# Minibinder design review: an Agathobacter LytTR family protein

The binder covers a patch of the LytTR family DNA-binding domain-containing protein from Agathobacter sp. where a strand and its adjoining loops lie beside the C-terminal helix. This surface combines hydrophobic side chains, basic residues and accessible backbone.

Target sequence: MPYNDIMYIEKNGHDVILHTTSNVFVERISLNEISKRLPVFFIRAHKSYIVNINKVLSLRINELFLPNNVTIPVSRSYLTNIKKKLLEIAR

Starting 70-residue helical minibinder: MSEEEKLALIRAKYLVEDIKEARETGEVESDIEFYKKLAEAFAEKIKENGWDELKEAIEKVKKALEEAKQ

Predicted starting complex, target first:
């Protein structure tokens, strides 16, 4: 599965749920562990979410908008890095 | 229209709505520099790629920014 097809990754107990443009996949692994395997365009947004910055449509004050009416909360501690990455991909 | 051009159009439209929402909620001052930088990046990308069909979208972003300063 190409990494760029993944929109975001969600914590679900001992598993993570990988949300792609067409399908959902589940893997027995923690967010911290899977983050080590991910390309640099996957950015932590929240304790429970990692997002593919290439799929982000918009950032409002405390949330990211992605395709399919998906919204992802952004914790304050991650906001500066999220803004930086959004500016980098806009160019 | 390429997928890259379609995405740029969508992001520009969201940026207009984000600026308007920030003005209405009184939050625009904290985010205005971020919105300006995004708008500059979109405008440069549109120019560099010759996406003439997106010129109207970027003008709407610029208008929303001007209105938010008031």
């Amino acid at each position: 599965m190409p990494y760029n097809d993944i929109m975001y990754i969600e914590k679900n107990g001992h598993d993570v749920i990988l949300h792609t443009t067409s399908n959902v996949f589940v893997e027995r692994i923690s967010l911290n562990e899977i983050s080590k395997r991910l390309p640099v365009f996957f950015i932590r947004a929240h304790k429970s979410y990692i997002v593919n910055i290439n799929k982000v449509l918009s950032l409002r004050i405390n949330e990211l908008f992605l395709p399919n009416n998906v919204t992802i909360p952004v914790s304050r501690s991650y906001l500066t890095n999220i803004k930086k990455k959004l500016l980098e991909i806009a160019r | 229209m390429s997928e890259e051009e379609k995405l740029a159009l969508i992001r520009a439209k969201y940026l207009v709505e984000d600026i308007k929402e920030a003005r209405e909620t009184g939050e625009v001052e904290s985010d205005i520099e971020f919105y300006k930088k995004l708008a500059e990046a979109f405008a440069e990308k549109i120019k560099e790629n010759g996406w003439d069909e997106l010129k109207e979208a970027i003008e709407k972003v610029k208008k929303a920014l001007e209105e938010a300063k008031q």

All structures here are modeled, and every verdict on binding is a prediction drawn from them, not a measurement. Each mutant is built from and compared with the template, the best design up to that point.

## The Arg60 loop and the target's C-terminus

The mutant with p.Asp18Ala, p.Lys37Glu and p.Lys45Arg is set against the starting design, and its predicted binding is superior. It becomes the template. Binder position 18 gives up its salt bridge to target Arg60, which binder Glu21 takes over. Glu37 still rests on target Leu87, while Arg45 trades packing on target Arg91 for a hydrogen bond to the Ile89 backbone. No mutation can be credited alone.

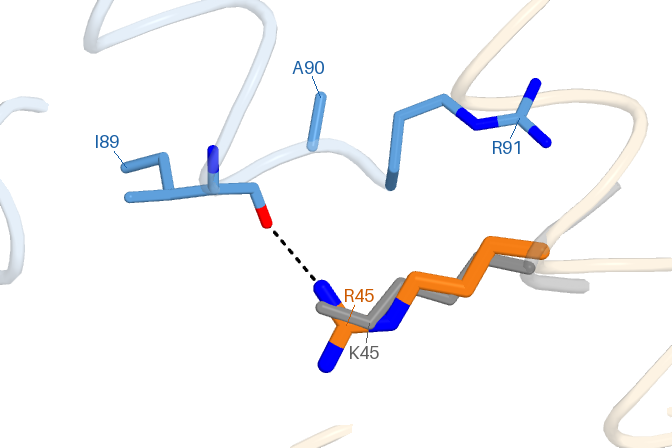
Binder p.Lys45Arg, old side chain gray and new orange, with target Ile89, Ala90 and Arg91 in blue. Throughout, dashed lines are the polar contacts of just the one model drawn; the text goes by what most predictions agree on, which may be fewer bonds.

If the binder takes on p.Glu48Arg and p.Lys63Glu, its engagement will likely be enhanced, and both are carried forward. Binder position 48, previously without a steady partner, now hydrogen-bonds to the backbone of target Arg91. Arginine's reach plausibly explains the gain, since binder position 63 stays out of contact.

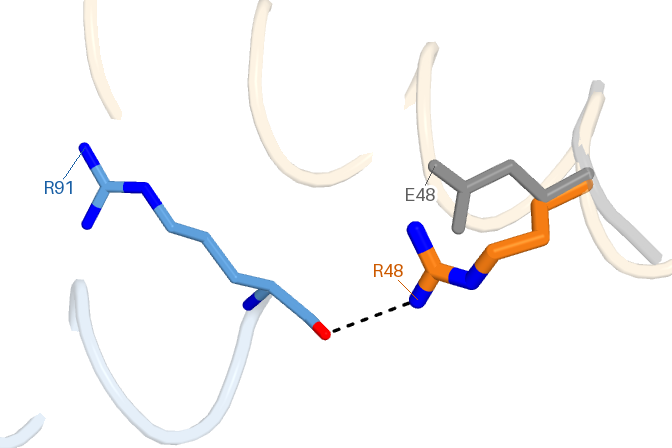
Binder p.Glu48Arg with target Arg91.

## Around target Leu59 and Leu87

The mutant with p.Ala18Gly, p.Phe34Thr and p.Arg45Ile is predicted to be much the weaker binder and is dropped. It has no reliable bound structure. In the template, Phe34 sits among target Leu59, Lys83, Leu86 and Leu87, a largely hydrophobic site that threonine is probably too small to fill.

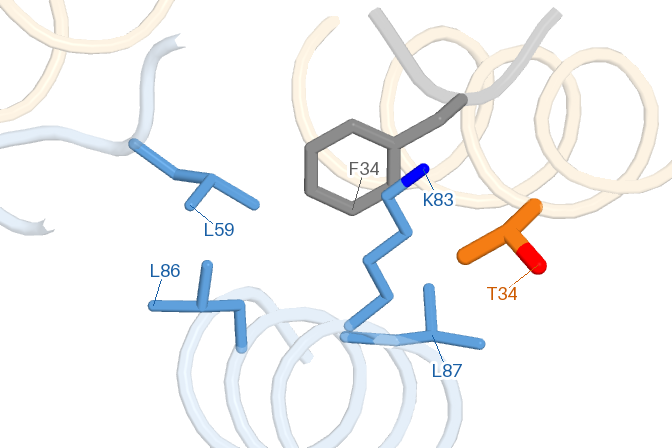
Binder p.Phe34Thr with target Leu59, Lys83, Leu86 and Leu87.

Swap in p.Glu17Asn and p.Tyr35Lys and predicted binding ends up far weaker. Binder position 17 only grazes target Arg60 either way, but Lys35 loses tyrosine's hydrogen bond to the target Leu59 backbone. Replacing a ring with a positive charge near a basic surface may add to the cost.

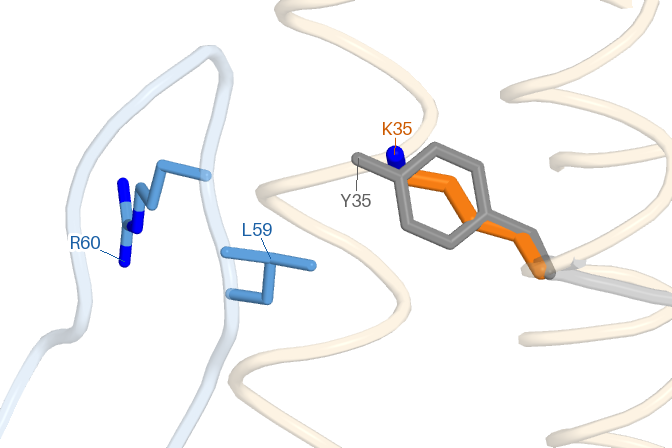
Binder p.Tyr35Lys with target Leu59 and Arg60.

Set against the template, the p.Leu7Glu, p.Glu37Gln and p.Phe42Glu mutant shows inferior computed binding. Gln37 keeps its contact with target Leu87, but Glu42 scarcely reaches target Ala90 and Glu7 leaves the interface. Binder Arg11 also loses its packing and Arg48 its hydrogen bond. Carboxylates seem poor substitutes for these hydrophobic side chains.

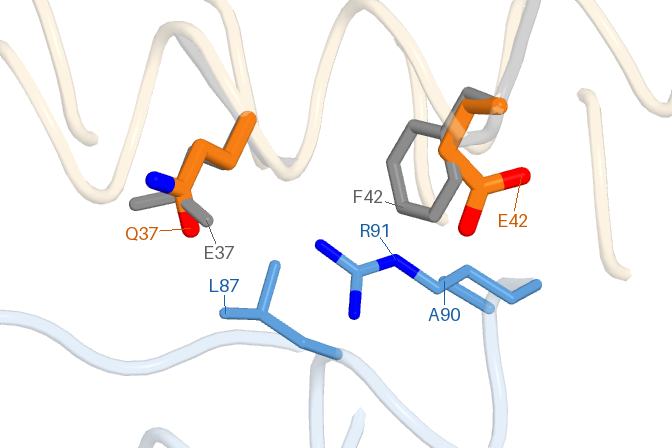
Binder p.Glu37Gln and p.Phe42Glu with target Leu87, Ala90 and Arg91.

With p.Ala18Gly, p.Glu21Tyr and p.Ala41Met, engagement will likely be severely impaired. Tyr21 abandons the salt bridge to target Arg60 and lies against Ile61, which binder Thr25 releases. Met41 keeps alanine's partners. Glycine may also destabilize the binder's first helix.

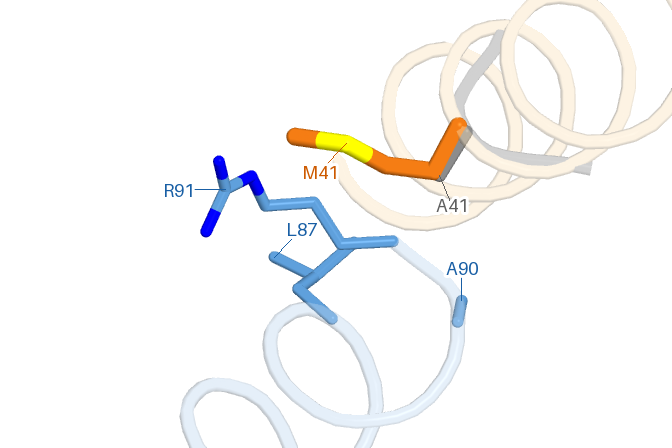
Binder p.Ala41Met with target Leu87, Ala90 and Arg91.

## The Ser58 strand and the neighboring helix

The p.Tyr14His, p.Arg23Tyr and p.Glu59Lys mutant is predicted to be neither stronger nor weaker, so the template stands. His14 keeps the packing on target Leu57, Ser58 and Phe65 and adds hydrogen bonds to Ser58 and Arg60, without evident benefit. The other mutations lie outside the interface.

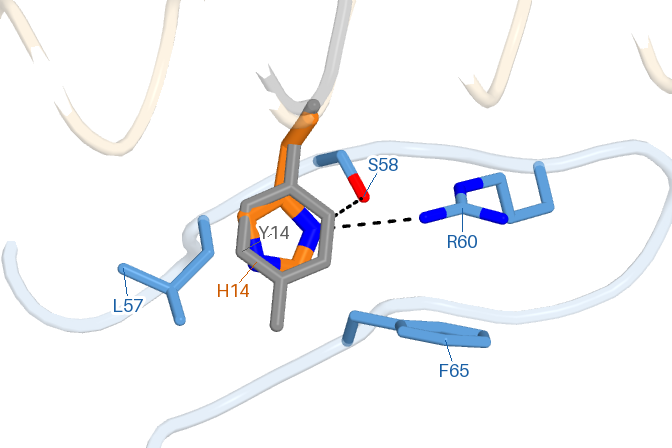
Binder p.Tyr14His with target Leu57, Ser58, Arg60 and Phe65.

Swap in p.Ile10Arg, p.Tyr14His and p.Ala18Ser and modeled binding stays about level; none is kept. Arg10 still leans on target Leu57, Ser18 makes only glancing contacts, and His14 repeats its hydrogen bonds. Binder Tyr35 loses its bond to target Leu59, a loss that is apparently tolerable or offset here.

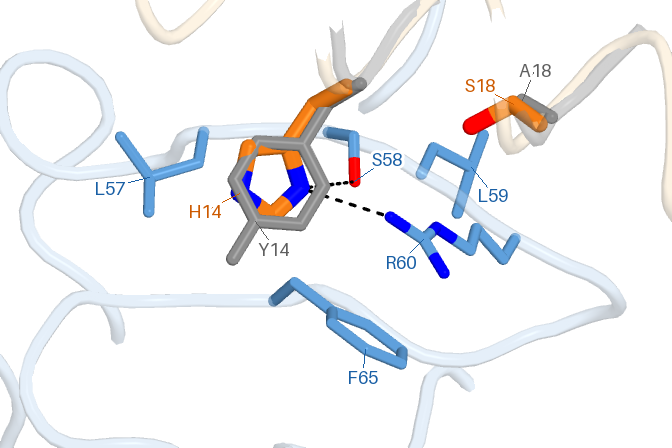
Binder p.Tyr14His and p.Ala18Ser with target Leu57 through Arg60 and Phe65.

Against the template, p.Leu38Met with p.Ala41Phe gives inferior predicted binding. Both side chains touch more of the target helix, Met38 adding Leu86 and Ala90 and Phe41 adding Leu87, yet binder Tyr35 loses its hydrogen bond. Extra bulk against the helix may disturb the fit along the strand.

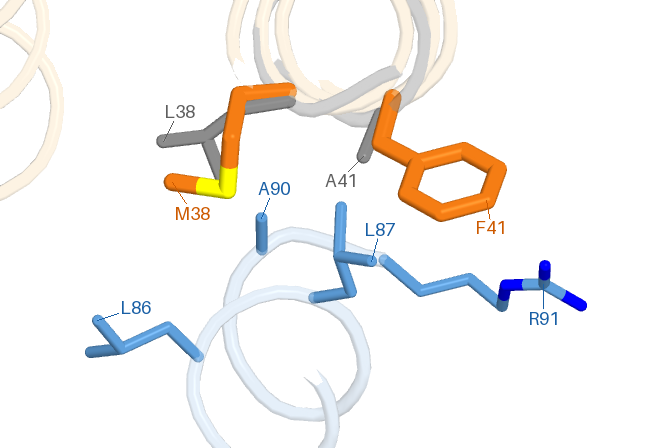
Binder p.Ala41Phe and p.Leu38Met with target Leu86, Leu87, Ala90 and Arg91.

If the binder takes on p.Ala18Phe, p.Leu38Met and p.Ala41Ser, engagement is expected to suffer greatly. Phe18 spreads over target Ser58, Leu59, Arg60 and Phe65, Met38 broadens its contacts, and Ser41 keeps alanine's. However, binder Tyr14 slips off target Ser58, Thr25 leaves target Ile61, and Tyr35 loses its hydrogen bond. The new ring may be displacing its neighbors.

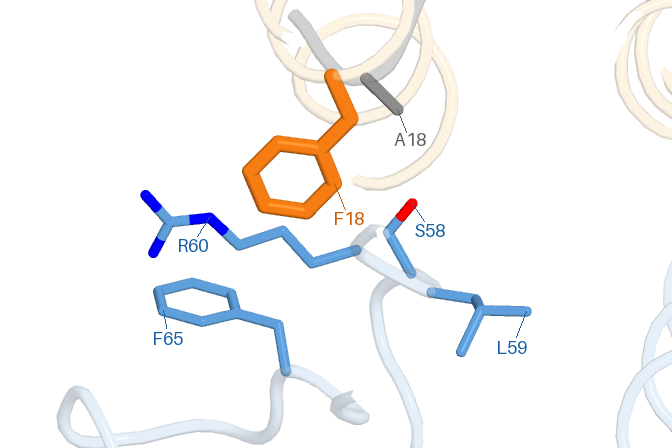
Binder p.Ala18Phe with target Ser58, Leu59, Arg60 and Phe65.

Built from the same template, the p.Arg11Val and p.Tyr14Phe mutant is by far the weaker binder in prediction. Its placement on the target is uncertain. Valine cannot reproduce Arg11's hydrogen bonds to the backbone of target Asn54 and Val56, probably a greater loss than the hydroxyl at binder position 14.

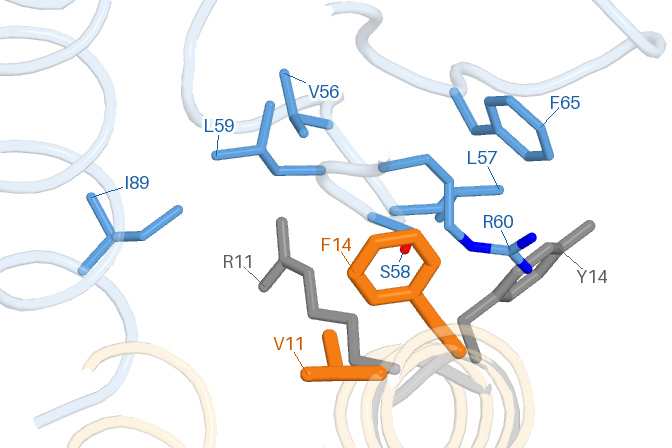
Binder p.Tyr14Phe and p.Arg11Val, overlaid on the template's pose, with target Val56 through Arg60, Phe65 and Ile89.

Swap in p.Phe34Trp, p.Glu37Leu and p.Arg45Leu and computed binding falls steeply, with no dependable complex to inspect. Tryptophan may overfill the site beside target Leu86, and Leu45 cannot supply arginine's hydrogen bond to target Ile89.

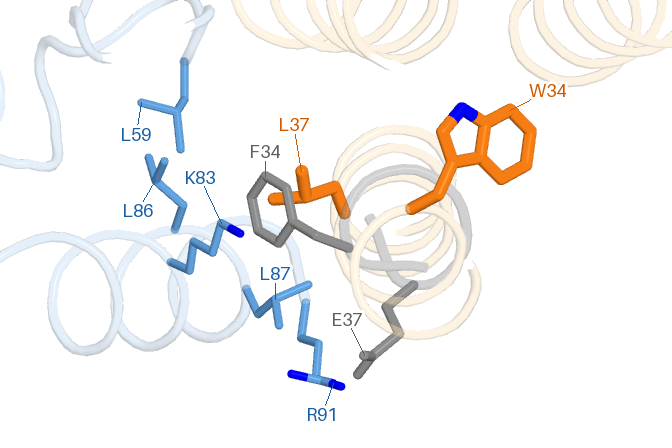
Binder p.Phe34Trp and p.Glu37Leu, overlaid on the template's pose, with target Leu59, Lys83, Leu86, Leu87 and Arg91.

The p.Tyr14His and p.Ile46Val mutant is indistinguishable from the template in predicted binding and is not adopted. His14 again bonds to target Ser58 and Arg60, binder Thr25 comes off target Ile61, and binder position 46 remains out of contact.

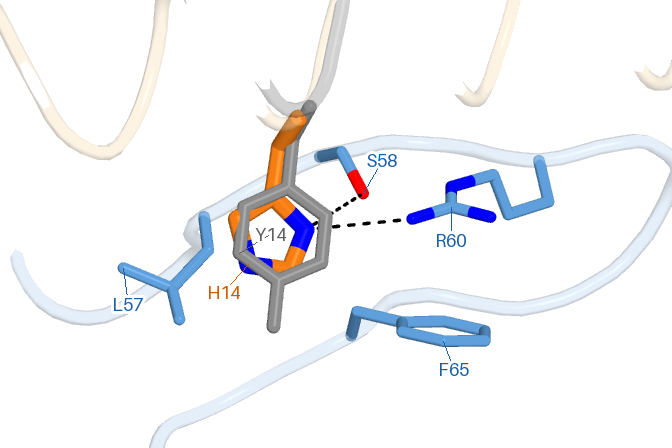
Binder p.Tyr14His with target Leu57, Ser58, Arg60 and Phe65.

## The rim at target Asn54 and Ala90

With p.Arg11Tyr and p.Arg45Trp, engagement will likely be badly impaired. The binder cannot be placed with confidence. Both arginines donate hydrogen bonds to target backbone in the template, and rigid aromatic rings presumably cannot match their geometry.

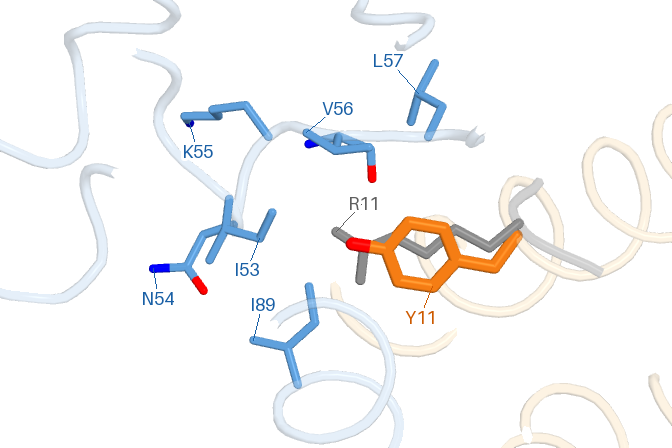
Binder p.Arg11Tyr, overlaid on the template's pose, with target Ile53 through Leu57 and Ile89.

The p.Glu21Ser, p.Glu27Arg and p.Ala41Ile mutant is modeled as neither stronger nor weaker, leaving the template unchanged. The salt bridge to target Arg60 disappears and packing on target Ile61 thins. Binder Ile41 gains target Leu87, perhaps compensating, while Arg45 moves its backbone bond from target Ile89 to Ala90.

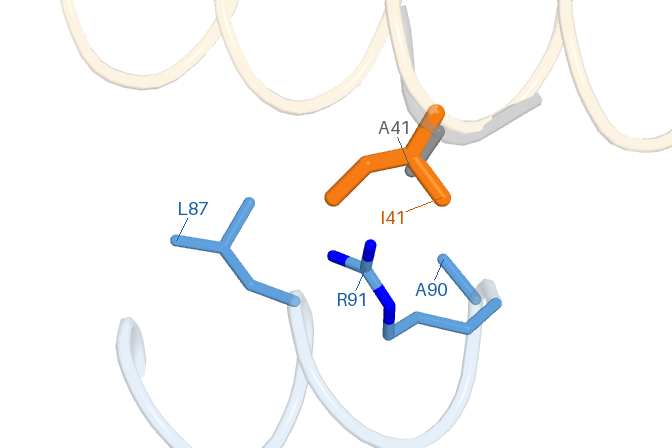
Binder p.Ala41Ile with target Leu87, Ala90 and Arg91.

Swap in p.Tyr35Trp and p.Ala41Phe and the result is a far weaker predicted binder. Trp35 loses the bond to target Leu59, and although Phe41 reaches target Leu87, binder Phe34 pulls away from target Leu86. The larger rings may hold the surfaces apart.

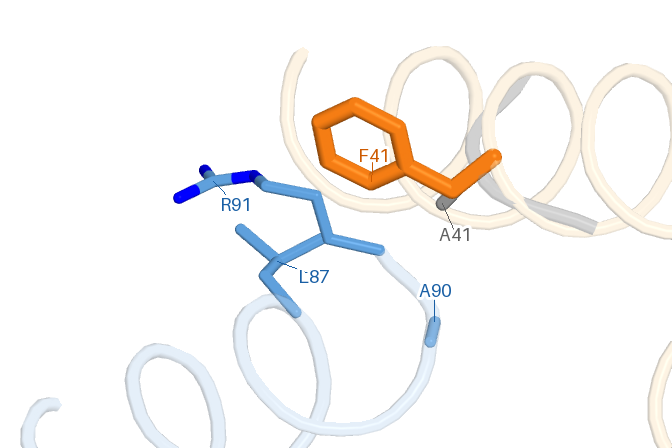
Binder p.Ala41Phe with target Leu87, Ala90 and Arg91.

## Between target Ile61 and Leu86

Set against the template, the p.Tyr14His, p.Ser30Gln and p.Asp31Ile mutant has superior predicted binding and replaces it. Ile31 exchanges a salt bridge with target Lys83 for packing on Leu59 and Ile61. His14 bonds to target Ser58, and Gln30 only brushes target Ile61 and Lys83. Binder Ala18 settles onto target Arg60, while Thr25 leaves target Ile61. Since earlier His14 mutants were neutral, hydrophobic burial by Ile31 is the likeliest cause, though no mutant isolates it.

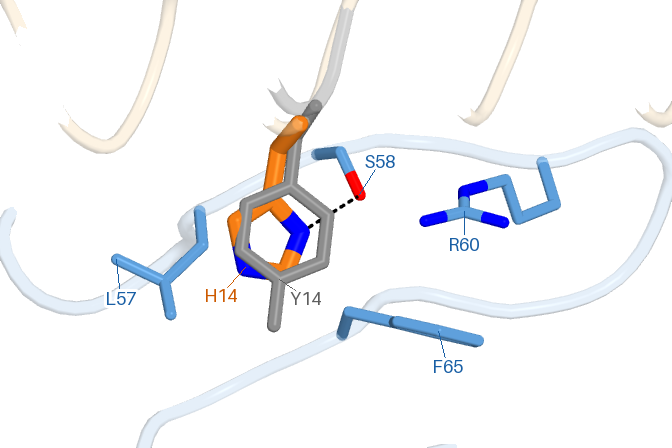
Binder p.Tyr14His with target Leu57, Ser58, Arg60 and Phe65.

If this template takes on p.Ala18Gly, p.Phe34Asn and p.Arg45Met, engagement will likely be sharply reduced. No trustworthy bound arrangement emerges. Polar Asn34 seems ill suited to the target's leucines, while Gly18 lacks a side chain for target Arg60 and Met45 lacks arginine's hydrogen-bond donors.

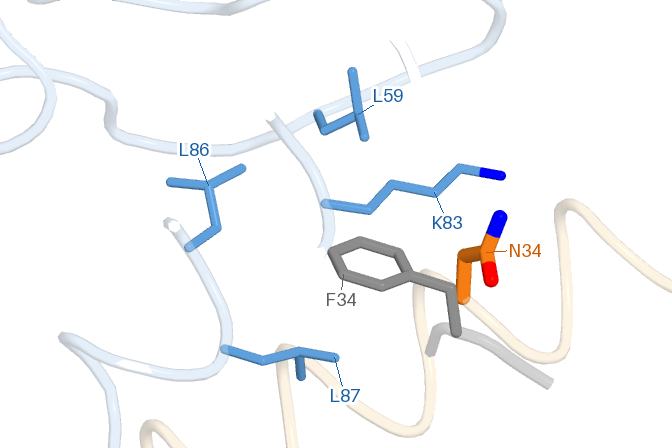
Binder p.Phe34Asn with target Leu59, Lys83, Leu86 and Leu87.

The p.Phe34Asp and p.Ala41Met mutant is computed to be a much weaker binder and is rejected. Its contacts cannot be read reliably, but burying a carboxylate among the target's leucines would probably be costly.

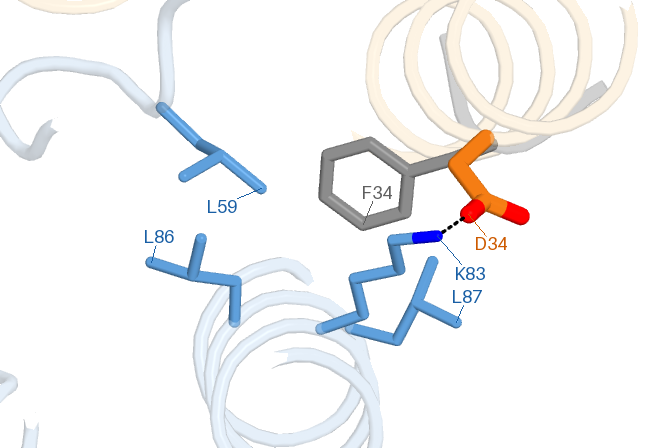
Binder p.Phe34Asp with target Leu59, Lys83, Leu86 and Leu87.

## The interface as a whole

The best design carries p.Tyr14His, p.Asp18Ala, p.Ser30Gln, p.Asp31Ile, p.Lys37Glu, p.Lys45Arg, p.Glu48Arg and p.Lys63Glu. It is predicted to bind far better than the start, with a confidently modeled interface.

Final sequence: MSEEEKLALIRAKHLVEAIKEARETGEVEQIIEFYKELAEAFAERIKRNGWDELKEAIEKVKEALEEAKQ

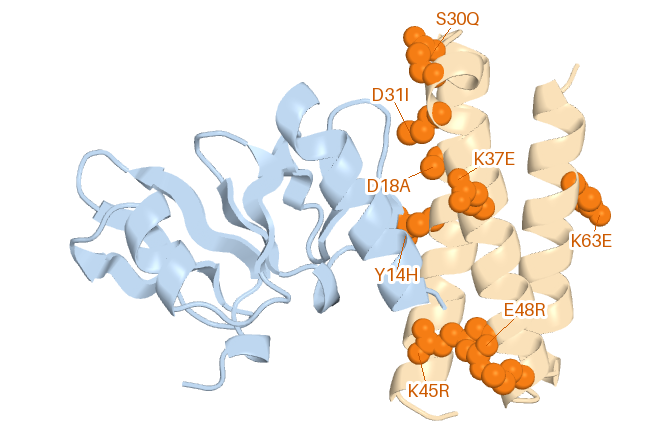
The final complex, target pale blue and binder pale orange, with side chains that differ from the start as orange spheres.

The predictions favor a hydrophobic center: binder Phe34 among target Leu59, Leu86 and Leu87, with Ile31 on target Leu59 and Ile61, and Leu38 and Phe42 against the target helix. Around it they favor hydrogen bonds from binder side chains to target backbone: Arg11 to Asn54 and Val56, Tyr35 to Leu59, Arg45 to Ile89, and Arg48 to Arg91. Along the target strand, binder position 14 accepts histidine or tyrosine, and position 18 suits alanine or serine. Binder Glu21 complements target Arg60 but appears replaceable.

Because mutations came in groups, the cautions are inferences. The predictions disfavor replacing binder Phe34 with small polar residues or tryptophan, substituting Arg11, Tyr35 or Arg45, putting glycine or phenylalanine at 18, and placing an acid at 42. Isoleucine appears tolerable at 41, but methionine at 38 and phenylalanine at 41 occur only in weaker predicted binders, despite touching more of the target.